Substitutions in a minibinder against the phosphomevalonate dehydratase small subunit

This site on the small subunit of phosphomevalonate dehydratase is a largely helical surface where aliphatic side chains lie among threonines, a serine and tyrosines, with charged residues nearby. A binder has to cover nonpolar surface while allowing for polar groups that are costly to take out of water. The structures and binding effects described here were all computed, and none was measured.

Target sequence: MKLKGRKIVGGKAEGEVIVSRKPLSFLGGVDPETGIVTDAESDIRGQSIAGKILVFPRGKGSTVGSYVIYALKKNNKAPKAIIVGEAETIVATGAIISDIPMVDGVDVSKLKTGMKVRVDADSGEVEILEDGE

Starting minibinder, 94 residues: SRMKERFREAVRLLKQLVAQVAKKLENIMAAGGEDAEAQIAQNLADFNLAYEVFKDKFKDQIRKYERAFRRALREVLEGVDPKVAEMMKRVLGL

The two are predicted to dock like this:
């Protein structure tokens, strides 16, 4: 099954999905040294986004979130790609300076943690390869 | 080229970030309070972390298109409170 969205940051990635069903904050909500989600209100608190295809509806938080995404990249704890319902400037800026492929405008209700997907952000396509489990 | 297109998209995003930071500084100034100056300084320092990475990432494109790049950033600050615009220009090197 293929989902269609819009390119935010070009590139390709393939891997296991982790889905946050709630808005995600990078500043104060993700530990840049470990990639672990620390936001007490997050449905994925305690899980790592490192090396995953990270999916969330939209970001929240301050302009420092762009630098937190960059710090994740420097620490080798960044996601391989980012898929969102709606991109904000802060997350998009962090993604482009960190070379993290990013797509928005995707129906994220179709994605579940544990799925394997292929992201072609250059075309805005997300292909579900395995349903997980 | 692919890097030229990526640079164009990156500049578009940077302009949006500059506008958002400028607006936040205007709000801090308007609200006042005993920590306004410190909050302004902290927000500028935070923005500069991302901006330094941006400049390093796209240094060749910035050098090649310097006039257009600088003009694009100045245009974002048009209509911004003059004091905030001055602070942002200093950080941006304008």
């Amino acid at each position: 099954m293929k989902l269609k969205g819009r390119k935010i940051v070009g590139g390709k990635a393939e891997g296991e999905v982790i889905v946050s069903r709630k808005p995600l904050s990078f500043l104060g909500g993700v530990d840049p040294e470990t990639g672990i989600v620390t936001d007490a209100e997050s449905d994925i608190r305690g899980q790592s986004i490192a090396g995953k295809i990270l999916v969330f509806p939209r970001g929240k938080g301050s302009t420092v979130g762009s630098y937190v995404i960059y710090a994740l990249k420097k620490n080798n704890k960044a996601p391989k790609a980012i898929i969102v319902g709606e991109a904000e400037t802060i997350v998009a800026t962090g993604a482009i300076i960190s070379d993290i492929p990013m797509v928005d405008g995707v129906d994220v209700s179709k994605l579940k943690t544990g799925m394997k997907v292929r992201v072609d952000a250059d075309s805005g396509e997300v292909e579900i390869l395995e349903d997980g489990e | 080229s692919r890097m030229k297109e990526r640079f164009r998209e990156a500049v578009r995003l940077l302009k949006q970030l500059v506008a958002q930071v400028a607006k936040k500084l205007e709000n801090i100034m308007a609200a006042g309070g005993e920590d306004a100056e410190a909050q302004i300084a902290q927000n500028l320092a935070d923005f500069n972390l991302a901006y330094e990475v941006f400049k390093d990432k796209f240094k060749d494109q910035i050098r090649k298109y310097e006039r257009a790049f600088r003009r694009a950033l100045r245009e974002v600050l048009e209509g911004v409170d003059p004091k905030v615009a001055e602070m942002m220009k200093r950080v941006l090197g304008l």

The binder met the site with two helices. Helix 1 ran over target T63, T89, A92 and I96, helix 2 lay against target V64, Y67, Y70 and I97, and each formed a salt bridge to target D99. Every trial altered the best design so far, called the parent.

Trial 1, Q20H, gave a poorer predicted binder. The helix 1 glutamine had hydrogen-bonded to target T89, and the variant could not be placed reliably on the target. A stiffer imidazole probably could not reproduce the reach and geometry of the amide.

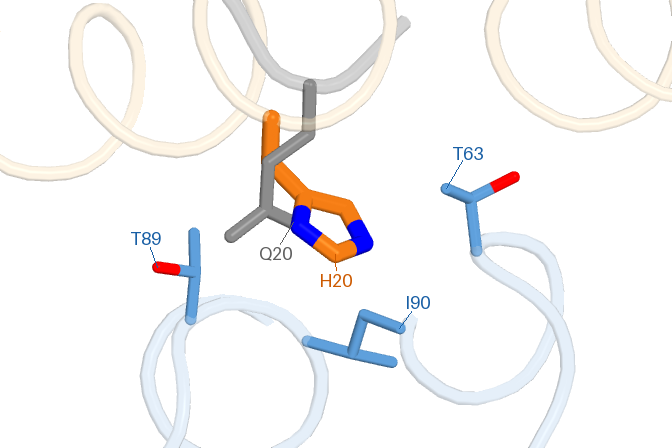
Q20H near target T63, T89 and I90, with the old side chain gray, the new one orange and target residues blue. These views use one predicted model apiece and draw its polar contacts as dashes; some don't hold up in repeat predictions, and the text doesn't count them.

Trial 2 combined K4E and E9T in helix 1, and predicted affinity was lower. K4 had made no lasting target contact, while E9 had rested against target I96. No dependable binding mode emerged, and the charge reversal could not be separated from the shortening at position 9.

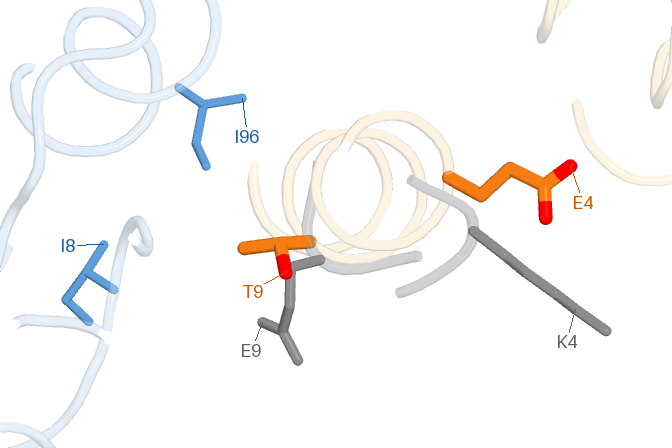
E9T and K4E, shown with target I8 and I96.

In trial 3, F58M was far inferior by the score. This helix 2 phenylalanine had no persistent target partner, so the contacts do not explain why the complex became uncertain. The ring may have supported the binder's own fold.

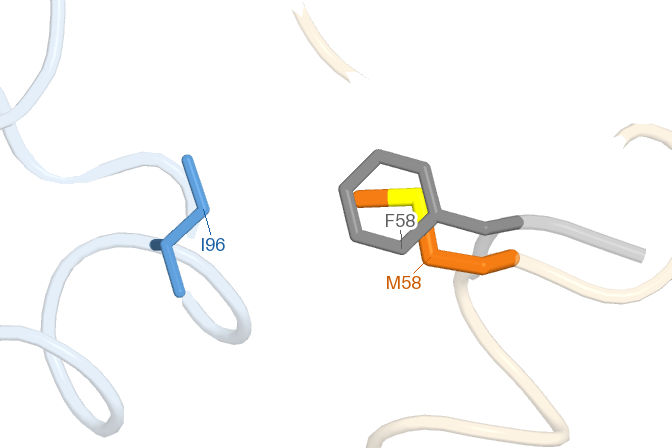
F58M, shown with target I96.

L49F, in trial 4, made a much poorer predicted binder. The helix 2 leucine had leaned on target Y67, and the variant found no convincing position. Perhaps a larger, rigid ring could not fit beside the tyrosine.

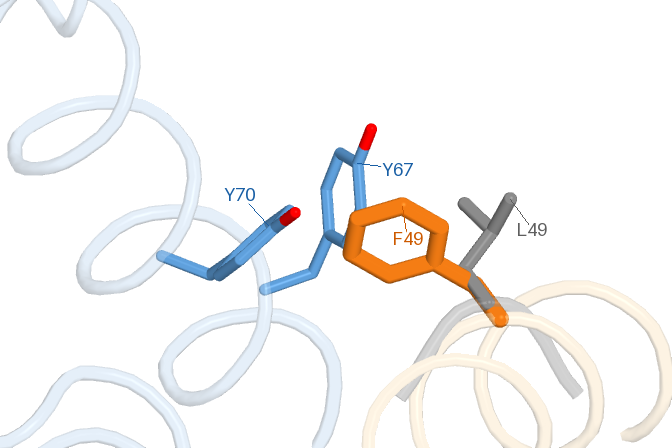
L49F near target Y67 and Y70, with the variant laid onto the parent's pose.

Trial 5, K57R, gave a better predicted binder, which became the parent. Arginine kept the salt bridge from helix 2 to target D99, and also packed against target I97 and hydrogen-bonded to its backbone. Binder F58 now reached that isoleucine too. The broad guanidinium group, with its several donors, plausibly let one side chain serve both a carboxylate and a carbonyl.

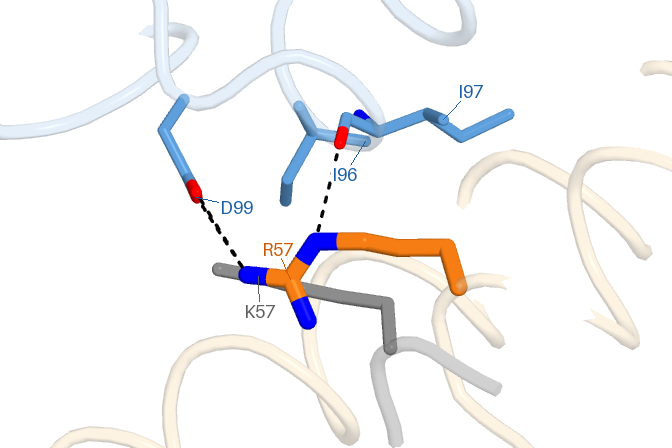
K57R beside target I96, I97 and D99.

With D46M and F54H in trial 6, predicted affinity was much lower. On helix 2, D46 had touched target V64 and F54 had touched target I97; afterwards the binder's placement was unreliable. A polar ring against isoleucine could have been costly, but so could the longer side chain at position 46.

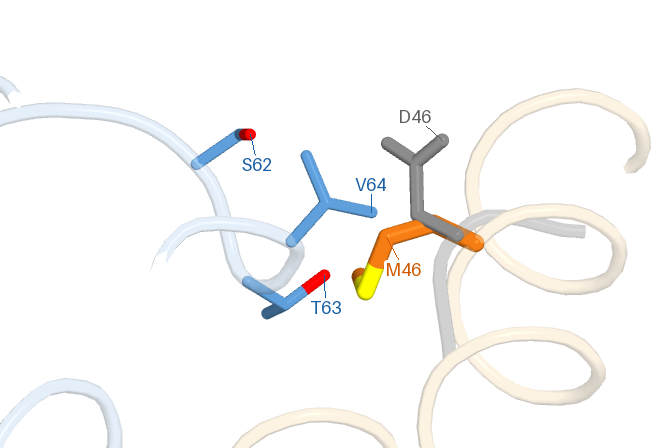
D46M near target S62, T63 and V64, with the variant superimposed on the parent's pose.

Trial 7 paired E9I with F58V and was far inferior by the score. E9 had only grazed target I96, whereas F58 had packed against target I97. The variant had no well-defined complex. Losing the ring would fit the result of F58M, although E9I may have contributed.

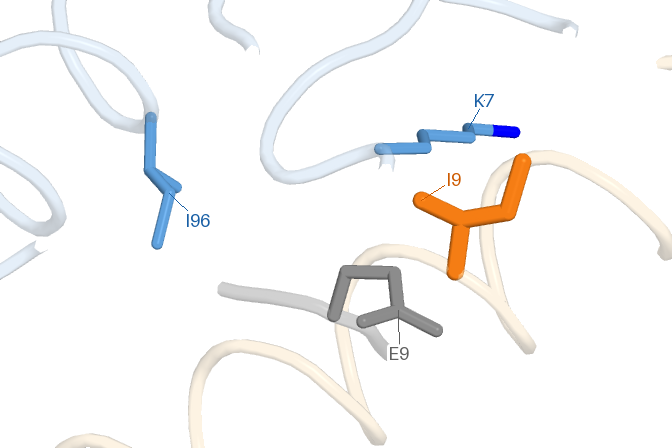
E9I, shown with target K7 and I96.

In trial 8, L49H and V53I together made a much poorer predicted binder. In this parent L49 met target V64, and V53 sat among target Y67, Y70 and I97. No trustworthy arrangement remained. Either a polar ring at 49 or an extra carbon at 53 might have disturbed this face of helix 2.

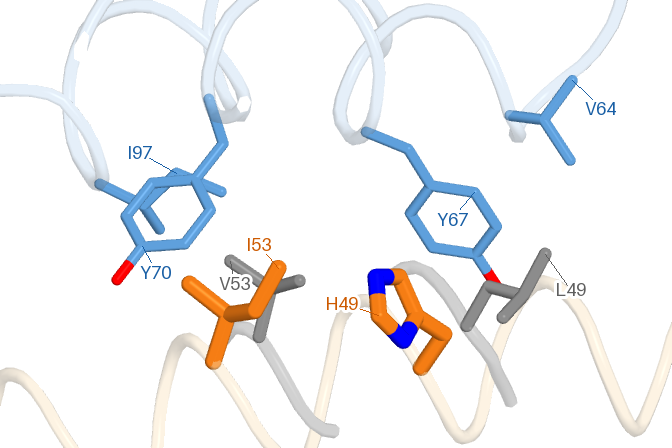
V53I and L49H among target V64, Y67, Y70 and I97.

Trial 9 introduced F54P, and predicted affinity was far lower. The phenylalanine had contacted target I97, and the variant could not be positioned with confidence. Proline removes the aromatic surface and lacks the backbone NH needed within a helix, so it probably distorted helix 2 as well.

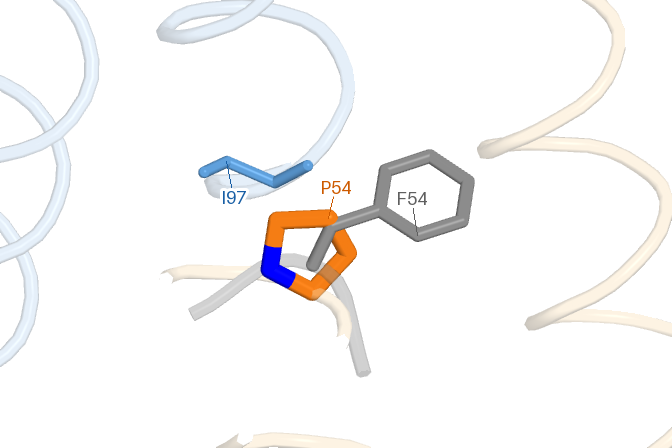
F54P beside target I97.

E9T alone, in trial 10, was inferior by the score. A glancing contact with target I96 gave way to an equally faint one with target I8. Binder E5 gained a salt bridge to target K7, but binder L49 and F58 lost their packing against target V64 and I97, respectively. Those losses may have outweighed the new ion pair.

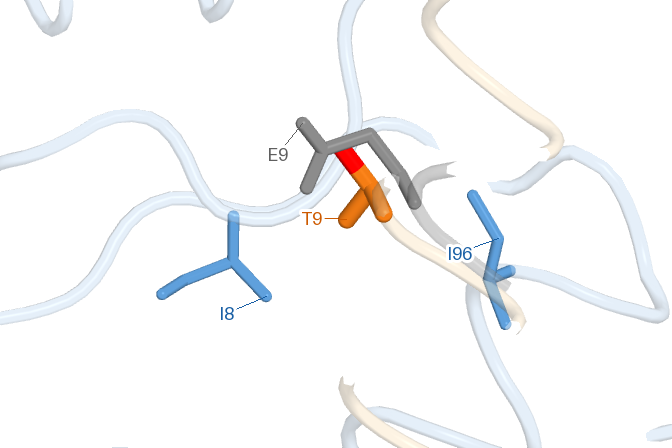
E9T, shown with target I8 and I96.

Trial 11, D46V, produced a much poorer predicted binder. Aspartate had lain against target V64, yet offering that valine a hydrophobic partner left no reliable complex. The carboxylate may have suited the nearby target hydroxyls, or a β-branched residue may have fitted badly here.

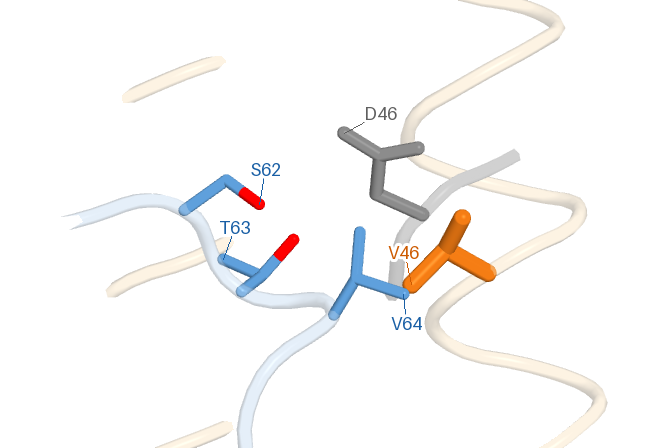
D46V near target S62, T63 and V64.

In trial 12, L13F was far inferior by the score. The helix 1 leucine had fitted against target A92 and I96, and with phenylalanine the binding mode was unresolved. Alanine lets a neighbouring helix come close, which probably left too little room for a ring.

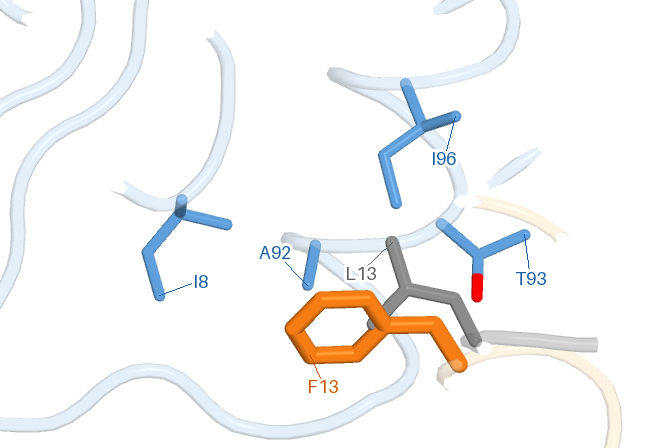
L13F among target I8, A92, T93 and I96.

Trial 13 combined Q20I with D56E, and predicted affinity was lower. Position 20 exchanged its hydrogen bond to target T89 for packing against target A87 and E88, while position 56 lost a marginal contact with target Y70. The binder shifted, bringing its L13 onto target V9 and its R12 near the like charge of target K7. Binder R6 and A10 left target I96, and R6 lost its salt bridge to target D99. As with Q20H, this suggested that the glutamine helped hold helix 1 in register, though Q20I was not tested alone.

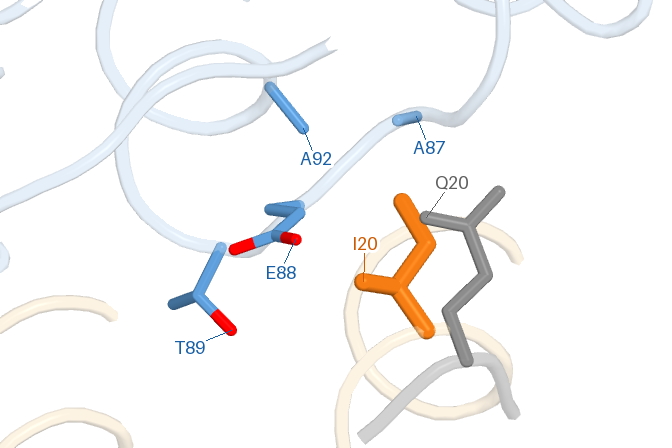
Q20I near target A87, E88, T89 and A92, with the old binder laid onto the new pose.

A50V, in trial 14, made a much better predicted binder and was carried forward. On helix 2, alanine had scarcely reached target T63 and S66, whereas valine packed against both. Its two extra methyl groups probably filled a gap against the carbon atoms of these polar residues. Binder E5 also gained a salt bridge to target K7. The improvement came despite binder L49 leaving target V64, and target I97 losing both its contact with binder F58 and its hydrogen bond from binder R57.

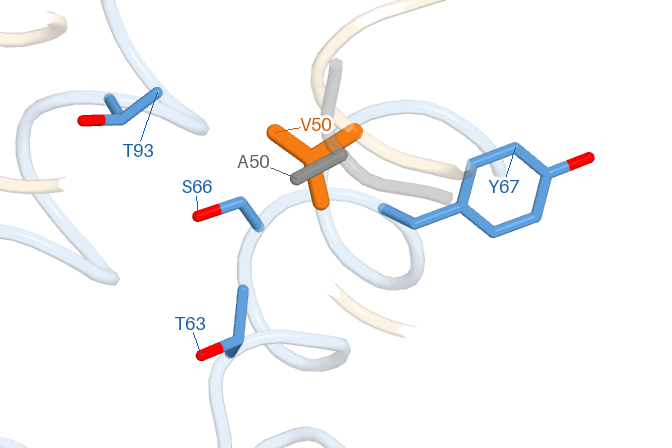
A50V among target T63, S66, Y67 and T93.

Trial 15, V53L, left predicted affinity essentially unchanged, and the parent was retained. Leucine contacted target Y67, Y70 and I97 just as valine had, while binder L17 moved from target T63 and T89 to target I90. This patch apparently accepted either aliphatic side chain.

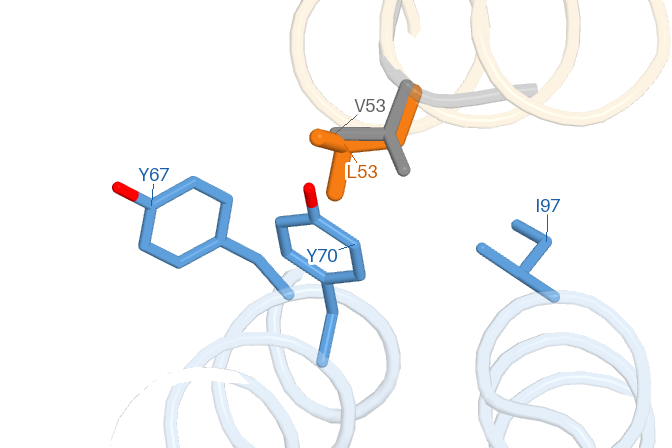
V53L against target Y67, Y70 and I97.

In trial 16, E9T with R57K was superior by the score, and both substitutions entered the parent. Position 9 gave up the salt bridge it had by then formed with target K7 and packed against target I96. Lysine, like arginine, contacted target I97 and paired with target D99. Before A50V, separate comparisons had favored glutamate at 9 and arginine at 57, so the preferences seem to have depended on the surrounding interface. Neither substitution can take the credit alone.

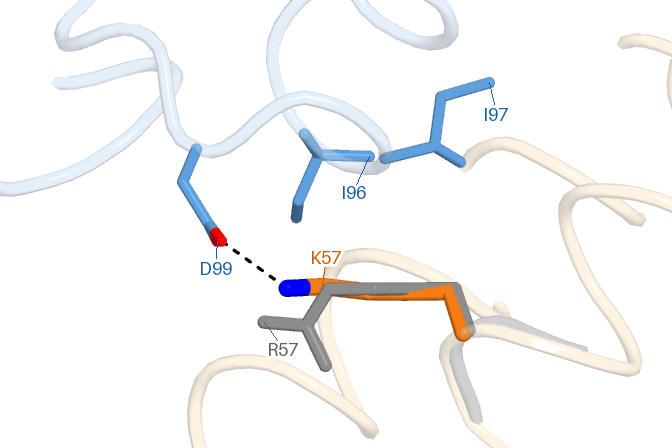
R57K beside target I96, I97 and D99.

Trial 17 paired L49G with K57V and was about level by the score, so neither was kept. Glycine gave up the contact with target Y67, and valine traded target I97 and D99 for target Y70. Binder R2 picked up a salt bridge to target D99, while binder R6 hydrogen-bonded to the backbone of target I96 and I97. These helix 1 arginines may have compensated for the losses on helix 2.

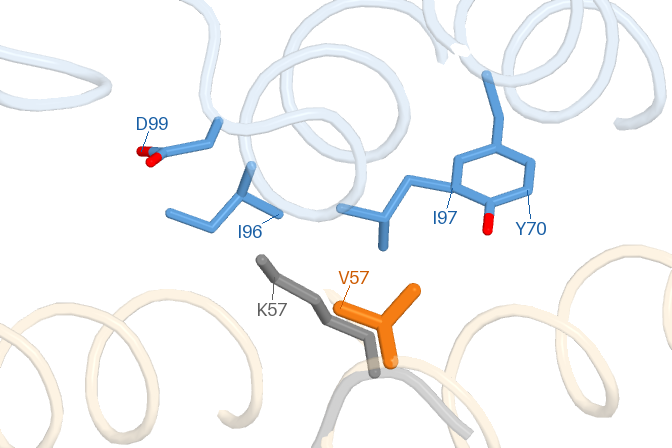
K57V, shown with target Y70, I96, I97 and D99.

With V50N in trial 18, predicted affinity was much lower. Valine's packing against target T63 and S66 was replaced by hydrogen bonds to the backbone of target T63 and Y67. Those bonds presumably did not repay the lost packing and the cost of stripping water from an amide.

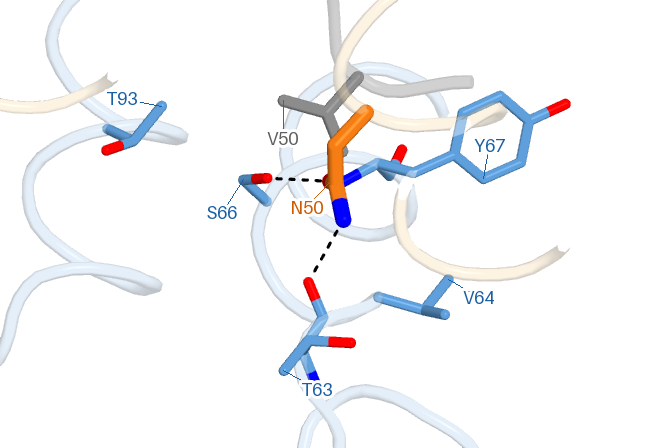
V50N among target T63, V64, S66, Y67 and T93.

The best design overall came from trial 16. It differed from the start by E9T and A50V, position 57 having returned to lysine, and was a much better predicted binder with a confidently modelled interface.

Final sequence: SRMKERFRTAVRLLKQLVAQVAKKLENIMAAGGEDAEAQIAQNLADFNLVYEVFKDKFKDQIRKYERAFRRALREVLEGVDPKVAEMMKRVLGL

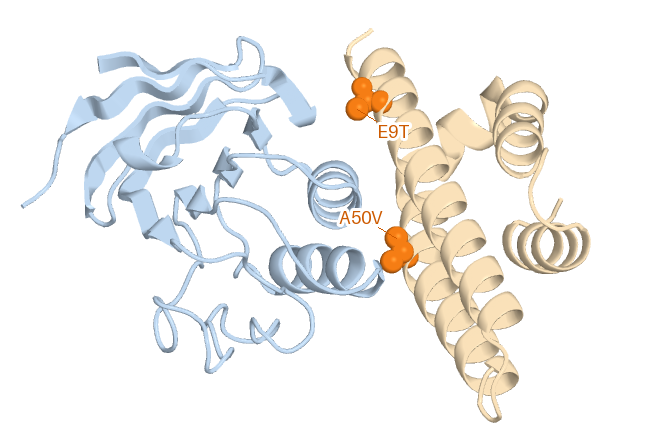
The whole final complex, with the target pale blue, the binder pale orange and side chains that differ from the start as orange spheres.

The predictions favor closely fitted aliphatic side chains at the heart of this interface. The clearest case was binder position 50, against target T63 and S66, where valine far surpassed both alanine and asparagine. They also favor leucine at 13 against target A92 and I96, and valine or leucine at 53 against target Y67, Y70 and I97. Around these, they favor keeping binder Q20 for target T89, binder D46 beside target V64, and basic residues such as binder R6 and K57 within reach of target D99. The best choices at binder positions 9 and 57 depended on context. The changes to avoid, by these predictions, are rings at binder positions 13, 20 and 49, an amide at 50, hydrophobic replacements for D46, and loss of the binder's F54 or F58, including by a proline within helix 2.